# Substitutions in a minibinder against the repressor Rex

The target is the bacterial redox-sensing transcriptional repressor Rex.

Target sequence: MGRHKVQNTPAIRRMPTYLHKLMLMHADGEQFASTSRLADYINLDPIIVRKDFELTGLKGFPGVGYKTKDLIEAIRRFLGWNVPRRACLLGAGSLGNALLGYEEFAEYGMVITDVFDADPKKIGTKVHGYPIQDVRRLPEAVKKSKPQLAIICVSSDAAQTVVDELIDCGVKAFWNFANICLKVPPDVVVQREVIAGGFALLSMKLKKHSSLLGME

Starting binder sequence: PSVEEMREDAKKMLRILRRKADALLQAKEDFFDHAKWLEENQDSMSPEEQERAQKRRARLFKDVMNARNLINIQLDYLEDKMAAYLEAKS

Structure prediction before any mutation:
């Protein structure tokens, strides 16, 4: 059972946001980070932040906080992001292009190995230095690069077909930006992105809680 | 805390989350509007204009991702509070 513990899902979800803020603080020359500063950034109880940082195994300095650089490394190690993880990206449209230029991928420890698109005008060109490959040659490329994660930015009409093909090639983890609920075997993990098909679900949850609290 | 205090705390958190959801929607619109404009106009731009527009797209996308991350965290927190409230209420 690693130290990252699956049952700590909310804490794991918060770690990337802590990491981002800590990296900004480190770039600004802040040598120590207090739990209250991070709690204010994400609008949480400082006790929650303290418990999350304890999961990393790093000890803070009472009354001062944590060494920013050490906390950054501890969080990266806790998430396993200190070891590069290979990803491929499907769909080099506006969203895929933005993801390929997203500097914070280095914080995730991700390396983009392949970029695929079906558009003949895009195939053979480069986006942020990545050559765009024909999606029809996906099995050949994936066998060679062996990505651990696939980022899905294709149209909803194409998403299930591409995902099925990637599963057949051994990919077991997906970050879904397409506006569709993917049907996958039980051993495949899919993260459905809120900025795509998940926003409607967010809106429904807010309405439900509003009703349960007697709010308009 | 009392049941009523739990309810009021959850209402406060829900109001914050509503504002963040509105901010996410606005950030998404700003990003996609700019991304569409850039796609339609990039071939007629100087290299300097292209660089500025690409930097703006990157900044707008970063705003979307920051808003998204904060919403995910706040929703988890609200749902914990709701579970406690509903249990105490029953």
């Amino acid at each position: 059972m690693g130290r990252h513990k699956v049952q700590n899902t909310p804490a794991i979800r918060r770690m990337p946001t802590y990491l981002h803020k800590l990296m900004l603080m480190h770039a600004d020359g802040e040598q120590f980070a207090s739990t209250s500063r991070l709690a204010d950034y994400i609008n949480l109880d400082p006790i929650i932040v303290r418990k999350d940082f304890e999961l990393t195994g790093l000890k803070g300095f009472p009354g001062v906080g944590y060494k920013t650089k050490d906390l950054i490394e501890a969080i990266r190690r806790f998430l396993g992001w200190n070891v590069p993880r290979r990803a491929c990206l499907l769909g080099a449209g506006s969203l895929g292009n933005a993801l390929l230029g997203y500097e914070e991928f280095a914080e995730y420890g991700m390396v983009i190995t392949d970029v695929f698109d079906a558009d003949p005008k895009k195939i053979g060109t480069k986006v942020h230095g990545y050559p765009i490959q024909d999606v029809r040659r996906l099995p050949e490329a994936v066998k060679k690069s062996k990505p651990q994660l696939a980022i899905i930015c294709v149209s909803s009409d194409a998403a299930q077909t591409v995902v099925d093909e990637l599963i057949d090639c051994g990919v077991k983890a997906f970050w879904n930006f397409a506006n569709i609920c993917l049907k996958v075997p039980p051993d495949v993990v899919v993260q459905r992105e809120v900025i795509a098909g998940g926003f409607a679900l967010l809106s429904m949850k807010l309405k439900k809680h509003s009703s349960l609290l007697g709010m308009e | 805390p009392s049941v009523e205090e739990m309810r009021e705390d959850a209402k406060k958190m829900l109001r914050i989350l509503r504002r963040k959801a509105d901010a996410l929607l606005q950030a998404k619109e700003d990003f996609f509007d700019h991304a569409k404009w850039l796609e339609e106009n990039q071939d007629s731009m100087s290299p300097e204009e292209q660089e500025r527009a690409q930097k703006r797209r990157a900044r707008l996308f970063k705003d979307v991702m920051n808003a998204r991350n904060l919403i995910n965290i706040q929703l988890d927190y609200l749902e914990d509070k709701m579970a406690a409230y509903l249990e105490a209420k029953s």

All structures and changes in binding described here come from computation, not experiment.

1. Changing binder lysine 11 to histidine and leucine 14 to alanine is predicted to impair binding severely relative to the template, the best design so far. Template Leu14 lies against Rex Leu206, His209, Ser210, Leu213 and Met215, and Lys11 shares the last two. The mutant cannot be placed reliably, perhaps because alanine leaves this largely nonpolar patch uncovered.

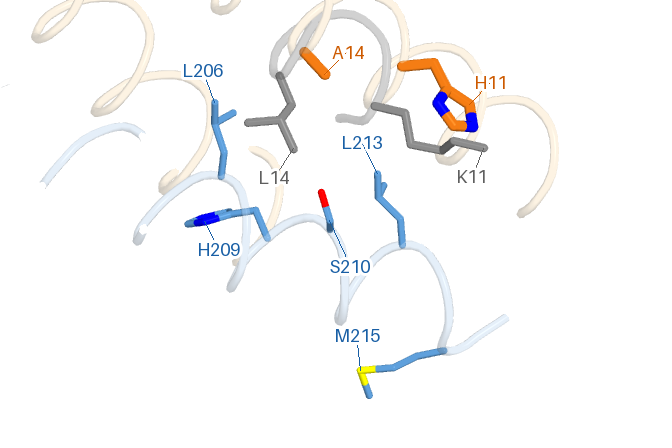
Leucine 14 to alanine and lysine 11 to histidine (old side chains gray, new orange) beside Rex Leu206, Leu213 and Met215 (blue). Dashes in these pictures mark polar contacts in a single prediction; the description keeps to bonds found in a majority of the models.

2. With arginine 18 to threonine, phenylalanine 31 to threonine and leucine 86 to tyrosine, predicted affinity is far lower. Template Arg18 hydrogen-bonds to Rex Ser210, Phe31 covers Rex Leu95 and Ala98, and Leu86 grazes Rex Leu212. No dependable bound structure emerges, and the cause cannot be narrowed to one substitution.

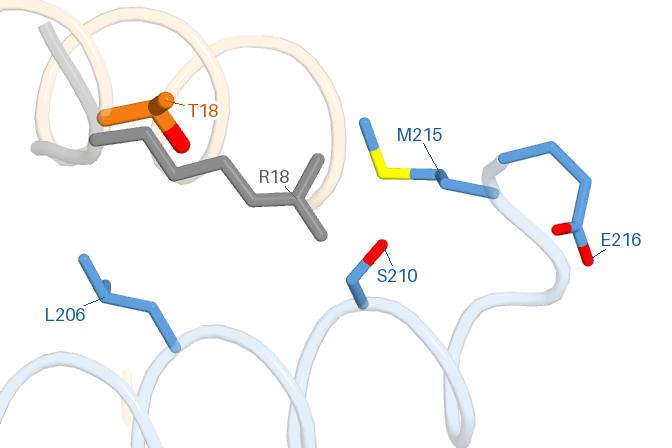
Arginine 18 to threonine near Rex Ser210, Met215 and Glu216.

3. Isoleucine 71 to leucine is computed to be neutral. Either isomer touches Rex Leu202, suggesting that this contact does not depend on side-chain branching. Like other neutral mutants, this one is not carried forward.

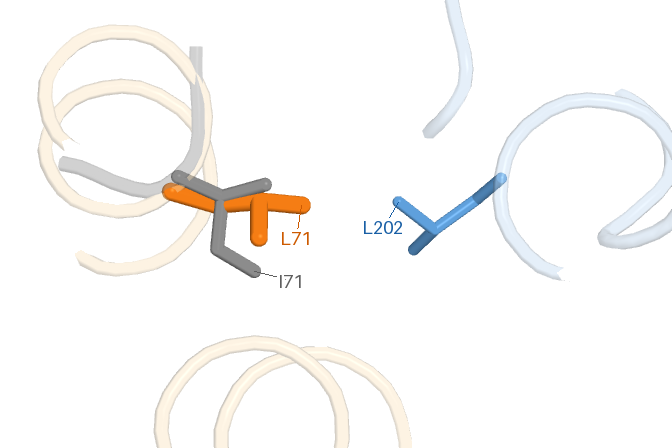
Isoleucine 71 to leucine beside Rex Leu202.

4. Arginine 68 to glycine with aspartate 76 to histidine leaves predicted affinity about level. Glycine gives up a salt bridge to Rex Glu193 and contact with Val194 and Ile195, while histidine trades a salt bridge to Rex Arg13 for a hydrogen bond. New contacts from binder Phe31 and Phe61 to Rex Ile195 may compensate.

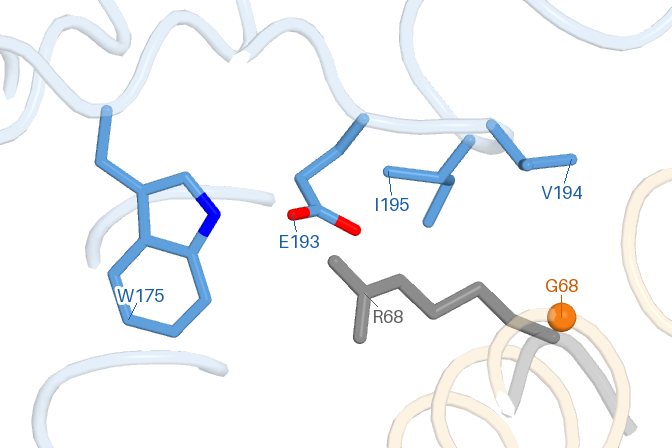
Arginine 68 to glycine near Rex Glu193, Val194 and Ile195.

5. Asparagine 66 to leucine, glutamine 74 to isoleucine and methionine 82 to leucine together have little computed effect. Binder Leu66 meets Rex His20 more fully, but position 74 loses its hydrogen bonding to the backbone of Rex Ile42 and Asn43, and position 82 releases Rex His209, Leu212 and Leu213. Gains and losses may cancel.

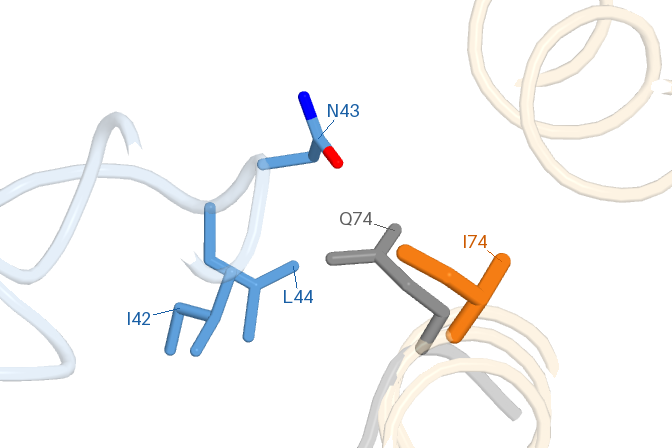
Glutamine 74 to isoleucine beside Rex Ile42, Asn43 and Leu44.

6. The mutant combining lysine 11 to isoleucine, leucine 14 to serine and lysine 28 to leucine is computed to be unfavorable. Its placement on Rex is uncertain. A leucine side chain cannot reproduce the hydrogen bond from binder Lys28 to the Rex Ile195 backbone, and small, polar serine probably suits the patch around Rex Leu213 poorly.

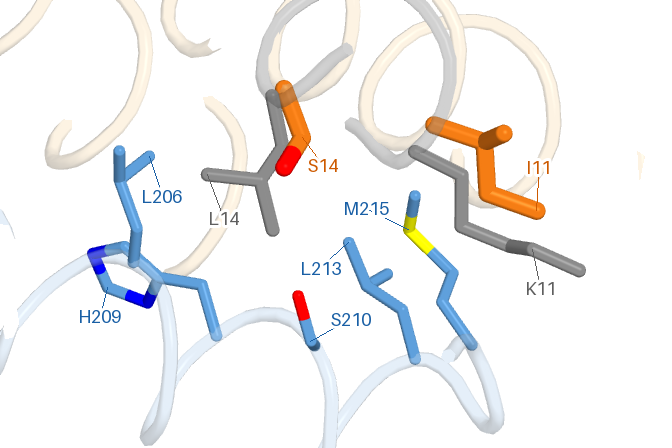
Leucine 14 to serine and lysine 11 to isoleucine near Rex Leu206, Leu213 and Met215.

7. Predicted binding holds steady on changing leucine 14 to phenylalanine. The ring reaches the same Rex residues as leucine, although binder Arg18 loses its hydrogen bond to Rex Ser210. The site appears to accept either large hydrophobic side chain.

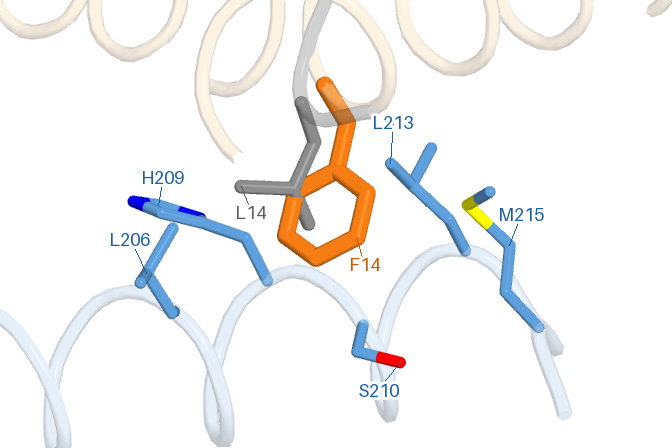
Leucine 14 to phenylalanine among Rex Leu206, His209 and Leu213.

8. Leucine 70 to glutamate with glutamate 79 to aspartate makes little difference to predicted affinity. Binder Asp79 forms a salt bridge with Rex Lys205 and a hydrogen bond with His209, which glutamate simply rested against. Position 70 meanwhile loses contact with Rex Ile42, possibly offsetting the gain.

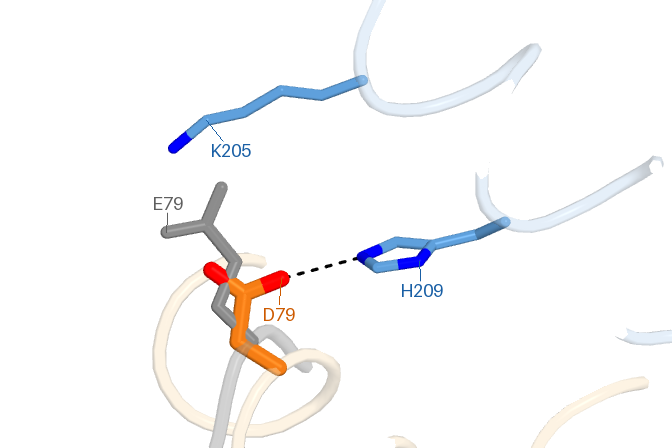
Glutamate 79 to aspartate beside Rex Lys205 and His209.

9. Arginine 68 to lysine is predicted to improve binding, and this mutant becomes the template. Lysine keeps the salt bridge to Rex Glu193 and the contact with Ile195. Binder Lys28 gains a hydrogen bond to the Rex Gly197 backbone and Phe32 reaches Rex Ala196, though other contacts lapse. The slimmer cation may let the binder settle better against this loop.

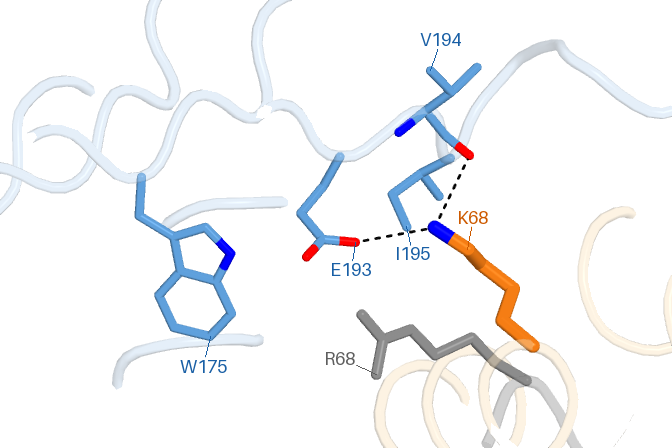
Arginine 68 to lysine near Rex Trp175, Glu193 and Ile195.

10. On changing phenylalanine 61 to glutamate, asparagine 66 to glutamine and leucine 78 to threonine, the modelled interface deteriorates sharply, leaving no trustworthy binding geometry. Template Phe61 sits among Rex Leu95, Ala98, Leu99 and Phe177, where burying a carboxylate should be costly. Disturbing the contacts of binder Asn66 with Rex His20 and binder Leu78 with Rex His209 may also contribute.

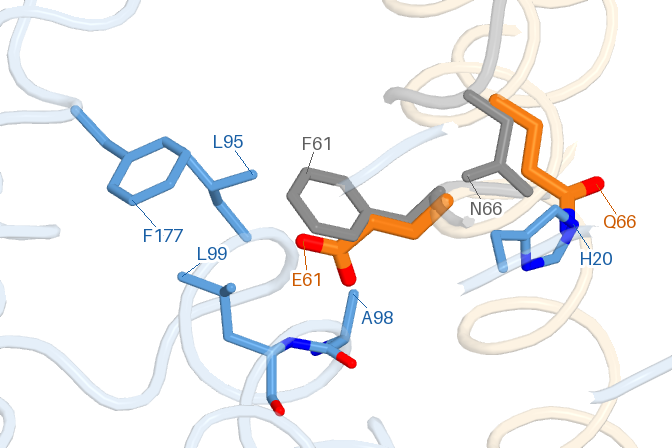
Phenylalanine 61 to glutamate and asparagine 66 to glutamine, overlaid on the template's pose, with Rex His20, Leu95, Leu99 and Phe177.

11. Lysine 62 to glycine with methionine 65 to phenylalanine is computed to be strongly favorable, and both enter the template. Where methionine touched only Rex Phe177, the ring also meets Phe105, Trp175 and Glu193, and binder Phe61 gains Rex Tyr102 and Phe105. Glycine forfeits a salt bridge to Rex Glu104 but may make room for this aromatic cluster; neither substitution is tested alone.

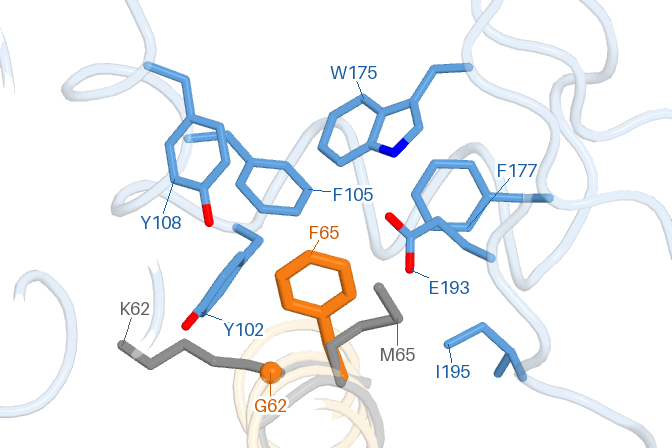
Methionine 65 to phenylalanine and lysine 62 to glycine with Rex Tyr102, Phe105, Trp175 and Phe177.

12. For leucine 25 to valine, glycine 62 to valine and asparagine 66 to tryptophan, predicted affinity is lower. Binder Val25 still touches Rex Phe199, and Val62 leans on Rex Tyr102. Tryptophan adds contacts with Rex Pro16, Thr17 and Tyr108, yet Rex Tyr102 loses its hydrogen bond from position 66 and its contact with binder Phe61. The added bulk may unsettle the aromatic cluster.

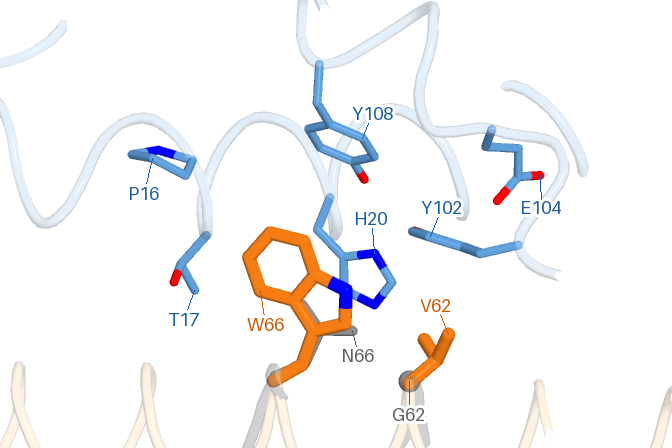
Asparagine 66 to tryptophan and glycine 62 to valine near Rex His20, Tyr102 and Tyr108.

13. Alanine 10 to valine with tyrosine 85 to phenylalanine is predicted to leave binding much as it was. Both positions touch Rex Leu213 before and after, so the tyrosine hydroxyl seems dispensable.

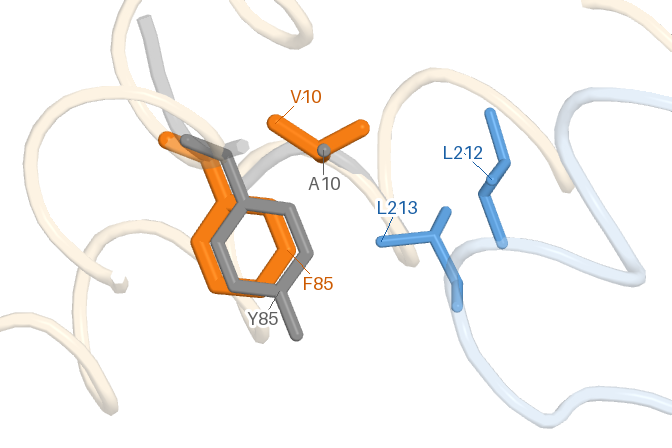
Tyrosine 85 to phenylalanine and alanine 10 to valine beside Rex Leu212 and Leu213.

14. Glutamate 29 to lysine has no appreciable computed effect. Neither side chain makes lasting contact with Rex, which probably explains why the charge reversal is tolerated.

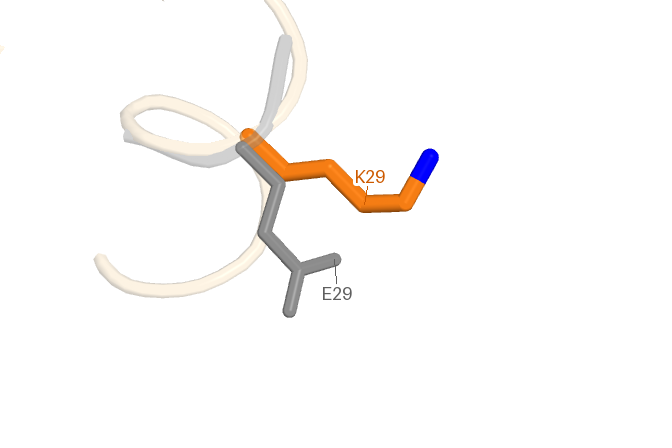
Glutamate 29 to lysine, with no Rex residue near enough to draw.

15. With glutamate 29 to lysine, asparagine 66 to histidine and isoleucine 71 to alanine, the modelled interface improves, and all three join the template. Histidine preserves the hydrogen bonds to Rex His20 and Tyr102 and adds one to Glu104, while alanine only brushes Rex Leu202. Binder Lys29 was neutral alone. The extended polar network is a plausible cause, but its effect cannot be separated from that of shrinking position 71.

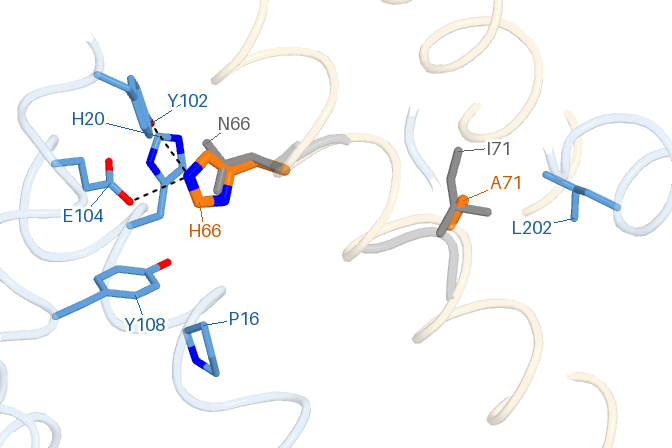
Asparagine 66 to histidine and isoleucine 71 to alanine with Rex His20, Tyr102, Glu104 and Leu202.

16. Leucine 25 to glutamine, alanine 58 to threonine and tyrosine 77 to leucine are together predicted to impair binding. Threonine hydrogen-bonds to the backbone of Rex Ala98, a residue alanine merely touched. However, glutamine sets a polar group against Rex Phe199, and position 77 keeps Rex Leu44 but loses Ile48. Poorer hydrophobic coverage may outweigh the new bond.

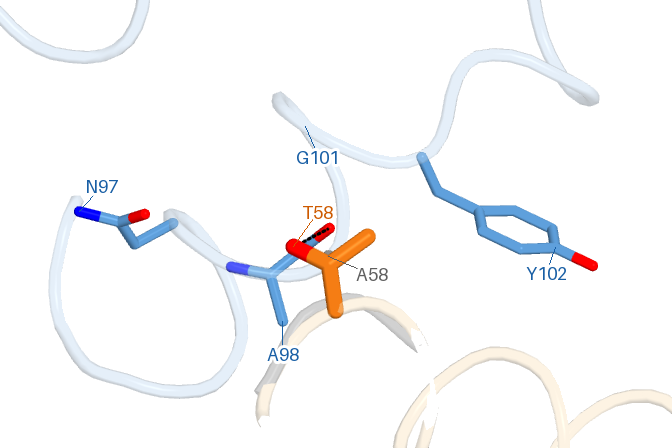
Alanine 58 to threonine near Rex Ala98, Gly101 and Tyr102.

17. Changing valine 64 to methionine scarcely moves predicted affinity. Both side chains rest on Rex Ile195, and the longer one finds no additional partner.

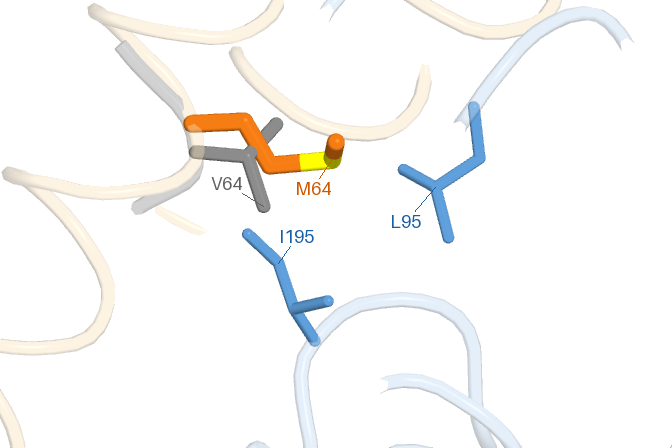
Valine 64 to methionine beside Rex Leu95 and Ile195.

18. Phenylalanine 32 to tyrosine is computed to be neutral. Either ring lies against Rex Ala196, and a new hydrogen bond from binder Arg18 to the Rex Glu216 backbone brings no evident benefit.

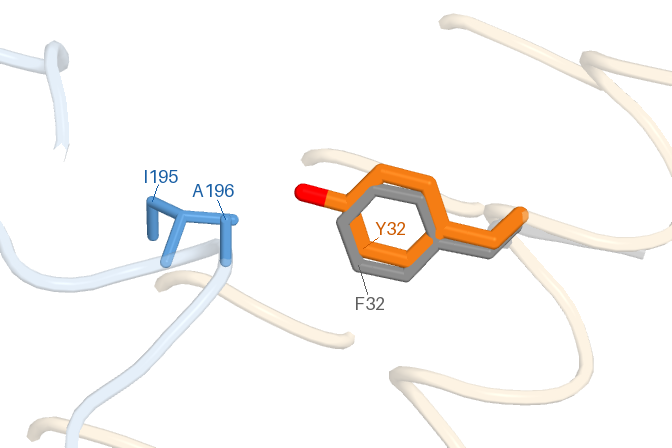
Phenylalanine 32 to tyrosine near Rex Ile195 and Ala196.

The best design overall is mutant 15, which differs from the start by Lys29, Gly62, Phe65, His66, Lys68 and Ala71. Its predicted affinity is far higher than that of the starting binder, and its interface is modelled with confidence.

Final binder sequence: PSVEEMREDAKKMLRILRRKADALLQAKKDFFDHAKWLEENQDSMSPEEQERAQKRRARLFGDVFHAKNLANIQLDYLEDKMAAYLEAKS

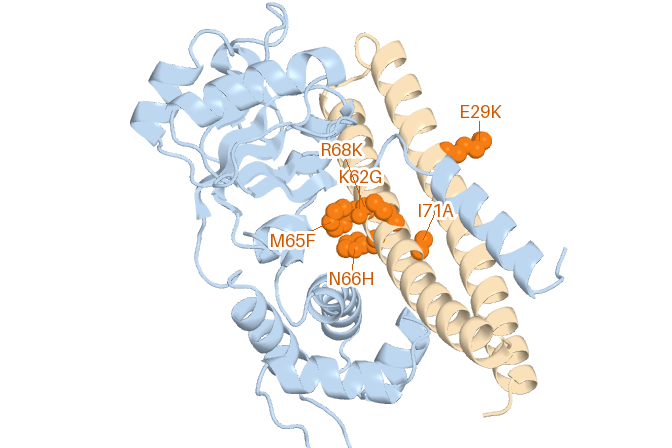
The final complex, with Rex pale blue, the binder pale orange and the side chains that differ from the start as orange spheres.

The predictions favor an aromatic core on the binder's second helix, with Phe61 against Rex Leu95, Leu99 and Tyr102, and Phe65 against Rex Phe105, Trp175 and Phe177. Around it they favor a small residue at 62 and a compact hydrogen-bonding residue such as histidine at 66, both judged only in combinations, and lysine at 68 facing Rex Glu193. Farther out, the favored designs keep a large hydrophobic side chain at 14 for the patch around Rex Leu213, along with Leu25 on Rex Phe199, Phe31 on Rex Leu95 and Tyr77 on Rex Leu44 and Ile48, while Lys28 hydrogen-bonds to the Rex backbone. The combined mutants argue against small or polar residues at 14 and 31, charge at 61, and added bulk at 62 and 66 together.